Client: This site on At4g17700, an uncharacterized Arabidopsis thaliana protein, mixes glutamates and arginines with exposed hydrophobic side chains. How can an antibody Fv satisfy both charges while covering the greasy patches?

The target is: MEEYEFLVRVREAGGFDIEHLMDTKPSSCVIGCREFDNNDDYNAHIVLFARMGIHKYNMIQGTNLQLSCVEKYNYRSPRVYSAFYITLIAKDPDACNSLVTFQTRVVEEGFNMTKLSCNIARPKPGPQENAALPRHSVDLEPVDVFYKGSLPEWPPEDAFNDNI

The starting Fv is: VH: EVQLVESGGGVVQPGRSLRLSCSASGFTFSDYGMSWVRQAPGKGLEWVAYISWDGSNTYYPDSVKGRFTISRDNSKNTLFLQMDSLRPEDTGVYFCAREWDYEYFDYWGQGTPVTVSS VL: DIQMTQSPSSLSASVGDRVTITCRASQDISNYLTWYQQTPGKAPKLLIYDASNLQTGVPSRFSGSGSGTDYTFTISSLQPEDIATYYCQQYYNLPYTFGQGTKLQIT

Here is the predicted structure of the unmutated complex.
């Protein structure tokens, strides 16, 4: 299967639930699927991006969702950017700590972490599935990337210089 | 500051060959995929070739497949289009364009004219 | 191949008018759509990507919207320098395909 043909199938699936496609992935295609293991490490980039997505959603919707855990993520890292499709569990303190499966897409441009965009941040859609998910969302300024002293798990600057 | 400059266009007879070049500057050429897009006189745009950043993947529409060959030399920041078995319907202005990962074209050259007539 | 149909094929408007151009895809393209501006004798210029995101340096009077198969490009207050032909392009799948263009003129 050619690389672009595989990418089209990923687009058709919406980018978040692609495990069923991975046995057809071309060896040259830079796409990975990861289940997030609580014992594997701090993957500081993924936790940061998950918090960014939740923060964007909370700002727009006026909610107070909190990150409970990252469930899984998919990434694509062509040479000019890295895109991360993160599935996570959020907790709603205002609804008796009820749990919500949440999806966020974060794009990192360049090599220095000064340009991050969150273009999807939402509760996972209900049981009615669409053929493809809209890619479009409102870009945020990179405010959440800069330390302002309120993010307890913000990774060190050198964590963003590591390659995948 | 991104610049793409096409050259090599001209007037040729049907069945002949022509090689277009595109010189790139103002960005790291080897990080980007590239395409050729053509425009017939008074007509719209038609994509005609793609090449990945390292040259390992190339794609063509059926209208030019087997006749056109896209290539690149990353050491010289240059993109090429070899056009063989040219037809009158290949007449147009040929643009080179920078791609964003199999997506849209964010920078275009000024174009080089190609006329195929007897 | 995904066919892209623009409407109208030509349009006349006055300076200050709101201008709307539509683009319809033959299948769902999930916002994988760009709008280009081409002034006569020049190369196309990217205005909008992902259906609604303005490229850096593009004036805020330009906007895009839509989803699925139906997309809209809007100039909120037409300026003299906006005289051009406008093209949509899908990049959902190869081959990349363009709308036939909409020629915008000042009355």
């Amino acid at each position: 299967m050619e690389e672009y043909e595989f990418l089209v199938r990923v687009r058709e699936a919406g980018g978040f639930d692609i495990e069923h496609l991975m046995d057809t992935k071309p060896s040259s295609c830079v796409i990975g699927c990861r289940e997030f293991d609580n014992n594997d490490d701090y993957n500081a980039h993924i936790v940061l991006f998950a918090r960014m997505g939740i923060h964007k959603y909370n700002m727009i919707q006026g909610t107070n969702l909190q990150l409970s855990c990252v469930e899984k993520y998919n990434y694509r890292s062509p040479r000019v950017y890295s895109a991360f499709y993160i599935t996570l569990i959020a907790k709603d303190p205002d609804a008796c700590n009820s749990l919500v499966t949440f999806q966020t897409r974060v794009v990192e441009e360049g090599f220095n972490m000064t340009k991050l965009s969150c273009n999807i941040a939402r509760p996972k859609p209900g049981p009615q599935e669409n053929a493809a998910l809209p890619r479009h969302s409102v870009d945020l300024e990179p405010v959440d990337v800069f330390y302002k002293g309120s993010l307890p798990e913000w990774p060190p600057e050198d964590a963003f210089n590591d390659n995948i | 500051e991104v610049q793409l400059v096409e050259s090599g266009g001209g007037v040729v007879q049907p069945g002949r060959s022509l090689r277009l070049s595109c010189s790139a500057s103002g960005f790291t050429f080897s990080d980007y995929g590239m395409s050729w897009v053509r425009q017939a006189p008074g007509k719209g745009l038609e994509w005609v070739a793609y090449i990945s950043w390292d040259g390992s993947n190339t794609y063509y529409p059926d209208s030019v497949k087997g006749r056109f060959t896209i290539s690149r030399d990353n050491s010289k920041n240059t993109l090429f289009l070899q056009m063989d078995s040219l037809r009158p319907e290949d007449t147009g202005v040929y643009f080179c364009a920078r791609e964003w990962d199999y997506e849209y074209f964010d920078y275009w050259g000024q174009g080089t004219p190609v006329t195929v007539s007897s | 191949d995904i066919q892209m149909t623009q409407s109208p094929s030509s349009l006349s408007a006055s300076v200050g008018d709101r201008v709307t151009i539509t683009c319809r895809a033959s299948q769902d393209i999930s916002n994988y759509l760009t709008w280009y501006q081409q002034t006569p004798g020049k190369a196309p210029k990217l205005l909008i990507y992902d259906a609604s995101n303005l490229q850096t340096g593009v004036p805020s009077r330009f906007s895009g919207s839509g989803s699925g198969t139906d997309y809209t490009f809007t100039i909120s207050s037409l300026q003299p320098e906006d005289i051009a032909t406008y093209y949509c392009q899908q990049y959902y799948n190869l081959p990349y395909t363009f709308g036939q263009g909409t020629k915008l003129q000042i009355t």

Consultant: The structures and effects on binding here are a model's educated guesses, not measurements. Numbering is sequential along each chain. Binder residues are marked heavy or light, and all others are the target's. Each mutant builds on, and is compared with, the best design so far, called the reference.

Client: Heavy Gly33 has no steady contact, heavy Trp53 rests against Arg79, and light Leu94 against Tyr4. Is binding diminished by heavy p.Gly33Ala + heavy p.Trp53Tyr + light p.Leu94Trp?

Consultant: Yes, predicted binding is diminished. The mutant has no reliable modelled placement, so contacts cannot identify the culprit.

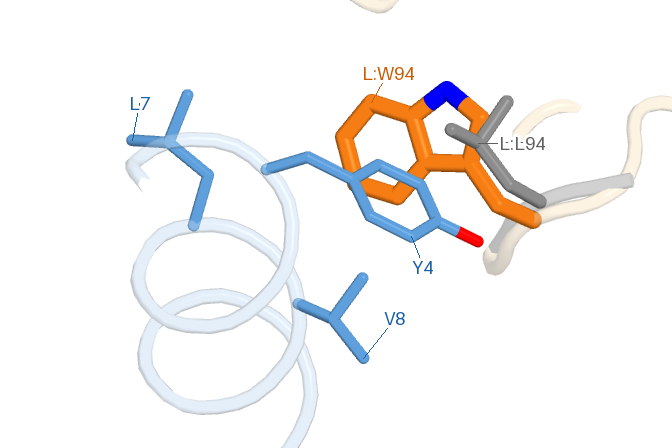
Light p.Leu94Trp near Tyr4, Leu7 and Val8, with the old binder overlaid on the new pose: old side chain gray, new orange, target blue. Throughout, dashed lines are the polar contacts of just the one model drawn; a bond that most other predictions lack is treated as absent in the text.

Client: Light Ser52 hydrogen-bonds to His136. If I order light p.Ser52Asn, should I expect better or worse binding?

Consultant: Neither; expect about the same. The asparagine bonds to Ser137 instead, apparently an even trade.

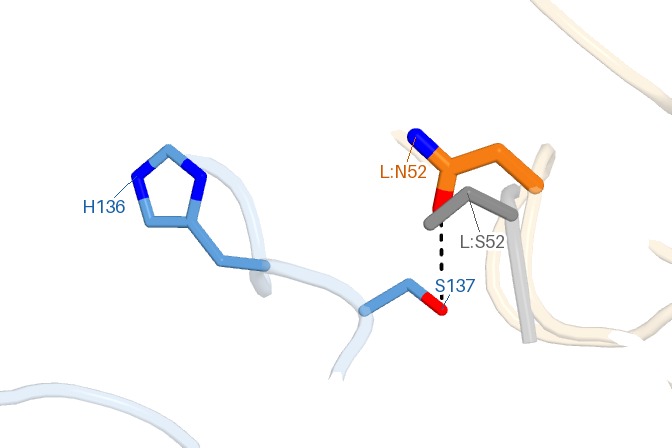
Light p.Ser52Asn beside His136 and Ser137.

Client: Heavy Tyr59 lies against Glu2 and Tyr4. Classify the effect of heavy p.Gly33Ala + heavy p.Trp53Tyr + heavy p.Tyr59Trp.

Consultant: Predicted binding is greatly decreased, again without a trustworthy pose. Suspicion falls on the two recurring edits, though neither is isolated.

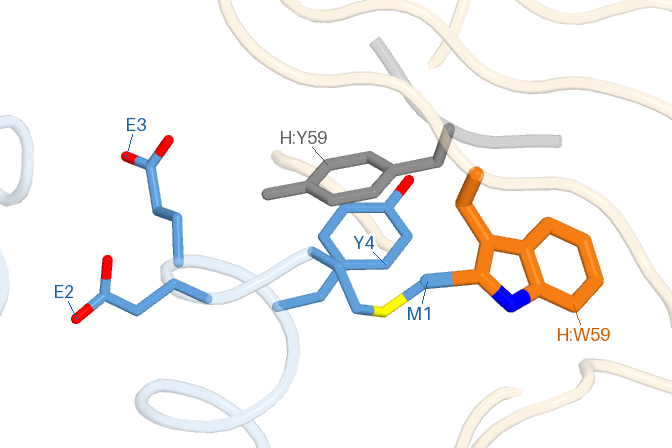
Heavy p.Tyr59Trp near Glu2, Glu3 and Tyr4.

Client: Heavy Thr58 lacks steady contact, heavy Trp100 covers Val80, Tyr81 and Glu109, and light Asn31 grazes Pro134 through His136. What happens with heavy p.Thr58Lys + heavy p.Trp100Arg + light p.Asn31Ser?

Consultant: Predicted binding improves, and this becomes the reference. Heavy Arg100 still lies against Val80 and Tyr81 but forms a salt bridge with Glu109, while the other new residues touch little or nothing. Arginine's hydrocarbon stem and charged tip plausibly suit this mixed patch, though credit belongs to the set.

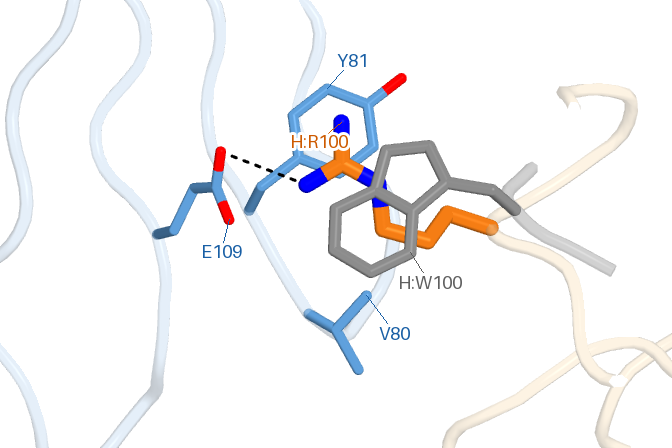
Heavy p.Trp100Arg with Val80, Tyr81 and Glu109.

Client: Heavy Pro61, in the framework, has no steady contact, and light Ser30 brushes Ala132, Leu133 and Arg135. Should I prioritize heavy p.Pro61Ala + light p.Ser30Tyr?

Consultant: No; modelled binding falls. The tyrosine reaches Glu12, but heavy Tyr102 loses its hydrogen bond to Glu3 and heavy Glu103 its salt bridge to Arg76, losses that may outweigh the gain.

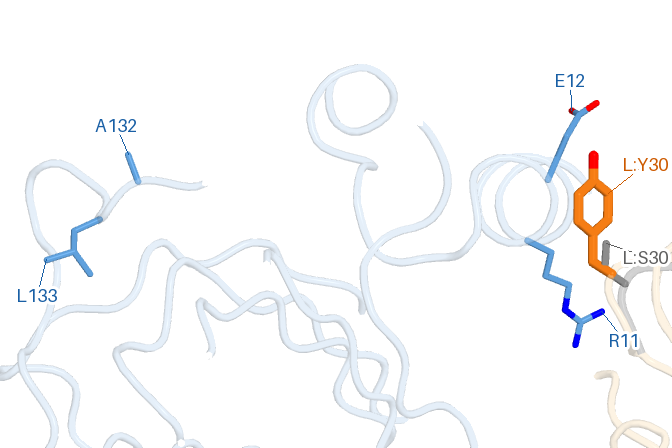
Light p.Ser30Tyr near Arg11, Glu12, Ala132 and Leu133.

Client: Light Asn53 skims Asn119 and Leu140. What happens to affinity with heavy p.Trp53Tyr + light p.Ser30Tyr + light p.Asn53Tyr?

Consultant: Computed affinity holds steady. Heavy Tyr53 keeps the Arg79 contact, light Tyr30 meets Ala132, and light Tyr53 lies against Asn119, His136 and Pro142. Extra contact here seems to earn little.

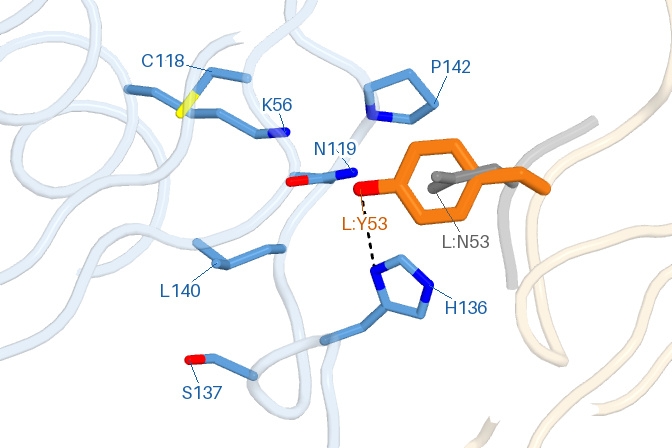
Light p.Asn53Tyr near Asn119, His136 and Pro142.

Client: Heavy Ser52 has no steady target partner. Is binding diminished by heavy p.Ser52Lys + heavy p.Trp53Tyr + light p.Asn53Thr?

Consultant: No, it is predicted to stay about level. Heavy Lys52 forms a salt bridge with Glu3, and light Thr53 hydrogen-bonds to Ser137 and Asp139. Meanwhile heavy Asn57 and heavy Tyr59 lose hydrogen bonds to Glu3 and Glu2 respectively, perhaps cancelling the gains.

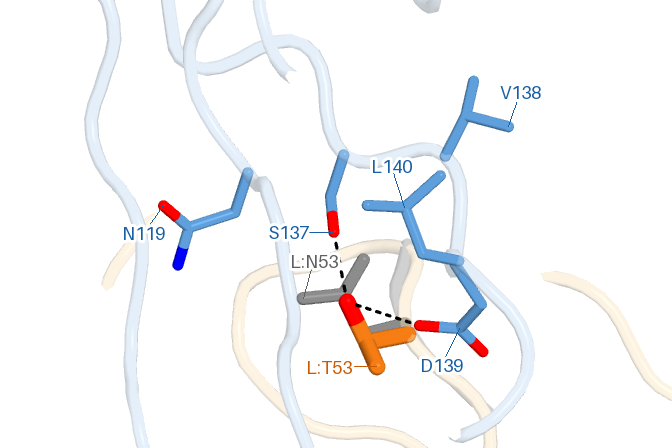
Light p.Asn53Thr near Asn119, Ser137 and Asp139.

Client: Light Tyr32 sits against Arg11 and Arg135. I'm considering light p.Tyr32Arg: better or worse?

Consultant: Far worse; predicted binding drops sharply. The new arginine sits close to Arg11, the pose shifts, and heavy Tyr102 loses its backbone hydrogen bond to Arg11. Repulsion between like charges, replacing a ring suited to arginine, is the likely cause.

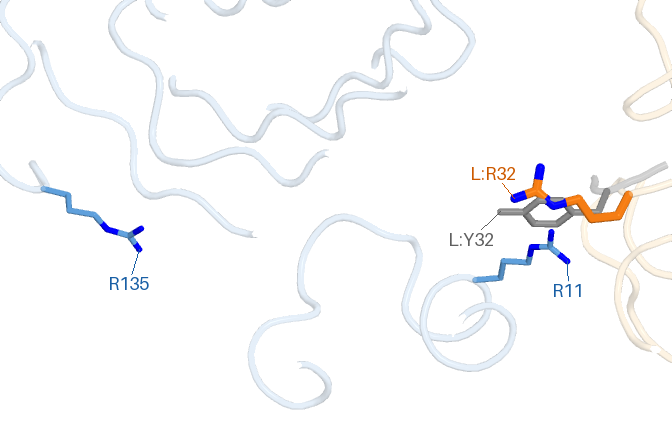
Light p.Tyr32Arg with Arg11 and Arg135.

Client: Light Ser31 only grazes Arg135. Classify light p.Ser30Tyr + light p.Ser31Asp + light p.Asn53Tyr.

Consultant: Computed binding is slightly decreased. The tyrosines meet Glu12 and Asn119 respectively, the aspartate finds no steady partner, and heavy Asn57 loses its bond to Glu3. These contacts offer no clear explanation.

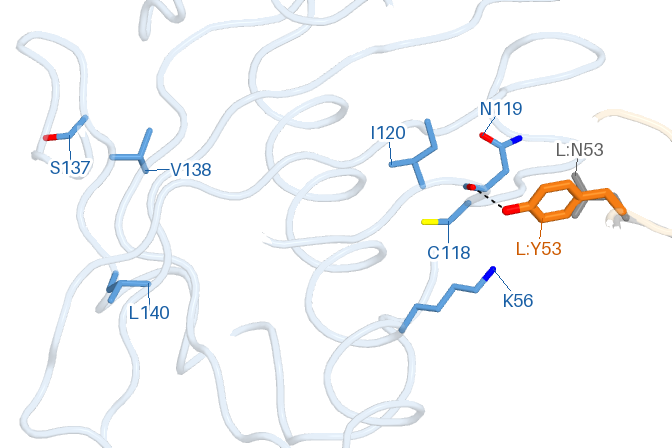
Light p.Asn53Tyr near Asn119, Ser137 and Leu140.

Client: With heavy Ser52 still unpartnered and light Ser30 only brushing the target, what happens with heavy p.Ser52Lys + light p.Ser30Arg?

Consultant: Binding is expected to improve, making this the reference. Heavy Lys52 forms a salt bridge with Glu3, while light Arg30 lies against Glu12 and hydrogen-bonds to the Ala131 backbone. Positive charges near these helical glutamates plausibly help, although the earlier mutant carrying this lysine shows that the bridge guarantees no gain.

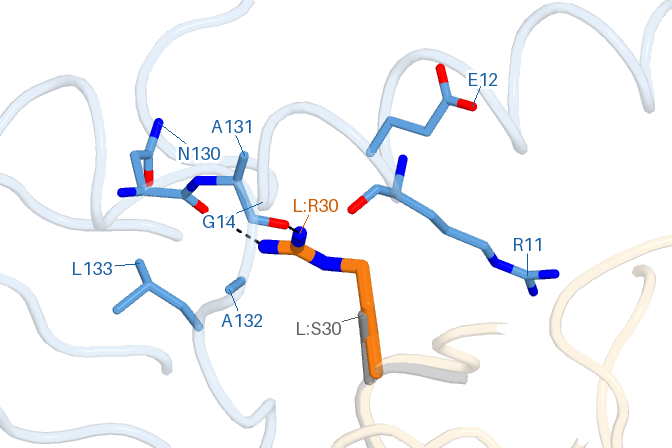
Light p.Ser30Arg near Arg11, Glu12 and Ala131.

Client: Heavy Trp53 still meets Arg79, and light Asn53 now skims Asn119, His136 and Asp139. Should I prioritize heavy p.Trp53Tyr + light p.Arg30Tyr + light p.Asn53Tyr?

Consultant: No particular reason; predicted binding is essentially unchanged. Light Tyr30 keeps Glu12 but lacks the Ala131 bond, while light Tyr53 bonds to the backbones of Asn119 and His136. Gains and losses may balance.

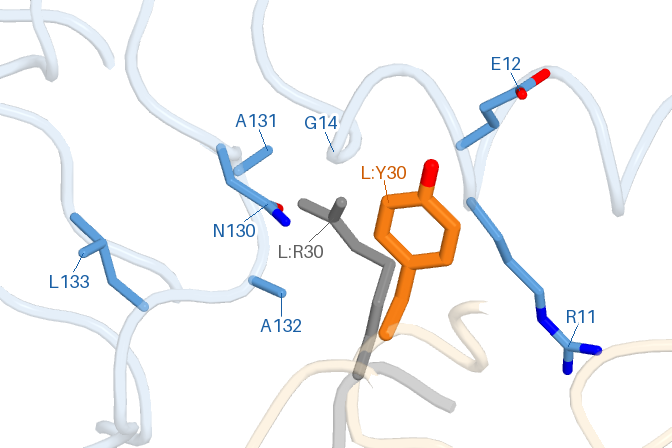
Light p.Arg30Tyr near Glu12, Asn130 and Ala131.

Client: Heavy Asp54 makes no steady contact, whereas light Arg30 reaches Glu12 and Ala131. What happens to affinity with heavy p.Asp54Glu + light p.Arg30Tyr?

Consultant: Modelled affinity holds steady. Heavy Glu54 stays unengaged and light Tyr30 rests on Glu12, suggesting that positive charge is not essential at light position 30.

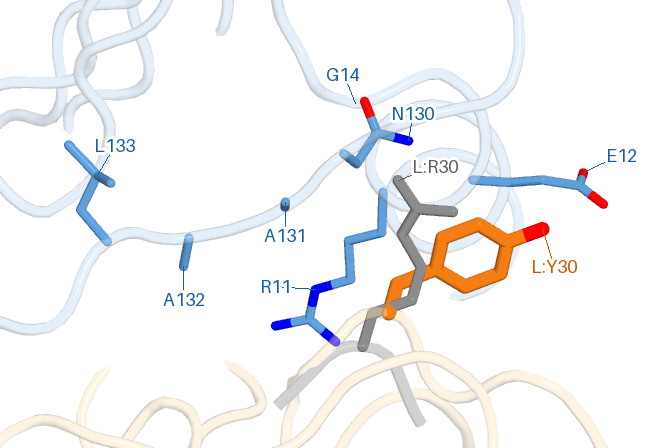
Light p.Arg30Tyr with Arg11, Glu12 and Ala131.

Client: Heavy Tyr32 touches Val80, next to heavy Trp53's partner Arg79. Is binding diminished by heavy p.Tyr32Trp + heavy p.Trp53Tyr + heavy p.Asp54Glu + heavy p.Pro61Ala?

Consultant: No, predicted binding is slightly enhanced, and all four edits enter the reference. Heavy Trp32 and heavy Tyr53 keep their predecessors' partners, and the other two make no steady contact. A larger ring may cover Val80 better, but the contacts do not establish why this set helps.

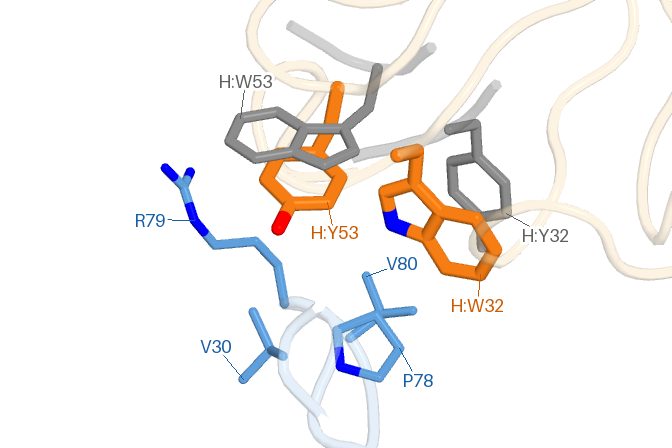
Heavy p.Trp53Tyr + heavy p.Tyr32Trp near Val30, Pro78, Arg79 and Val80.

Client: Heavy Tyr59 lies against Glu2 and Tyr4 and hydrogen-bonds to Glu2. Would heavy p.Tyr59Ile bind better or worse?

Consultant: Worse; computed binding drops. Isoleucine keeps Tyr4 but loses Glu2, suggesting that tyrosine's reach and hydroxyl matter beyond simple hydrophobicity.

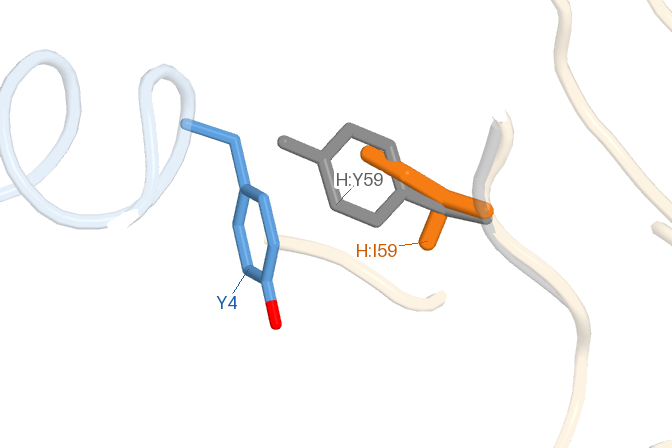
Heavy p.Tyr59Ile beside Tyr4, with the old binder overlaid on the new pose.

Client: Neither light Asp28 nor light Gln55 steadily touches the target. Classify light p.Asp28Gly + light p.Gln55Glu.

Consultant: Predicted binding is about unchanged, probably because neither replacement engages the target either.

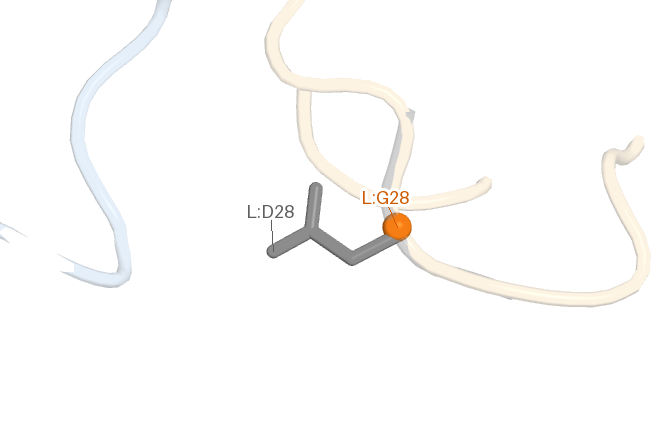
Light p.Asp28Gly, with the old binder overlaid on the new pose and no target residue near enough to draw.

Client: Which design comes out best overall?

Consultant: The current reference, predicted to bind far better than the start, with moderate confidence in its interface. It carries heavy p.Tyr32Trp + p.Ser52Lys + p.Trp53Tyr + p.Asp54Glu + p.Thr58Lys + p.Pro61Ala + p.Trp100Arg, and light p.Ser30Arg + p.Asn31Ser.

Its sequence is: VH: EVQLVESGGGVVQPGRSLRLSCSASGFTFSDWGMSWVRQAPGKGLEWVAYIKYEGSNKYYADSVKGRFTISRDNSKNTLFLQMDSLRPEDTGVYFCARERDYEYFDYWGQGTPVTVSS VL: DIQMTQSPSSLSASVGDRVTITCRASQDIRSYLTWYQQTPGKAPKLLIYDASNLQTGVPSRFSGSGSGTDYTFTISSLQPEDIATYYCQQYYNLPYTFGQGTKLQIT

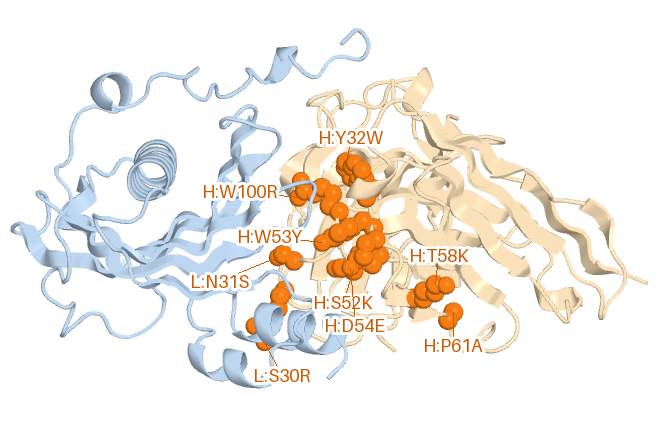
The final complex, target pale blue and binder pale orange, with side chains that differ from the start as orange spheres.

Client: So what does this target want from a binder?

Consultant: The predictions favor long, positive side chains facing its glutamates: heavy Arg100 at Glu109, heavy Lys52 at Glu3 and light Arg30 at Glu12, where tyrosine can also serve. These gains all come from combined edits, so individual credit is uncertain.

They also favor aromatics: heavy Tyr59 across Glu2 and Tyr4, light Tyr32 against Arg11, and tyrosine or tryptophan at heavy positions 32 and 53 over Val80 and Arg79. Unedited supports include heavy Asp31 and heavy Asp101, pairing with Arg79 and Arg76, and heavy Tyr102, light Tyr91 and light Tyr92 along the helix bearing Arg11.

Extra contacts from light positions 52 and 53 bring no evident gain. The predictions argue against arginine at light position 32 and isoleucine at heavy position 59. They also counsel caution about enlarging heavy Gly33, heavy Tyr59 or light Leu94, edits seen only in mutants that lack a reliable pose.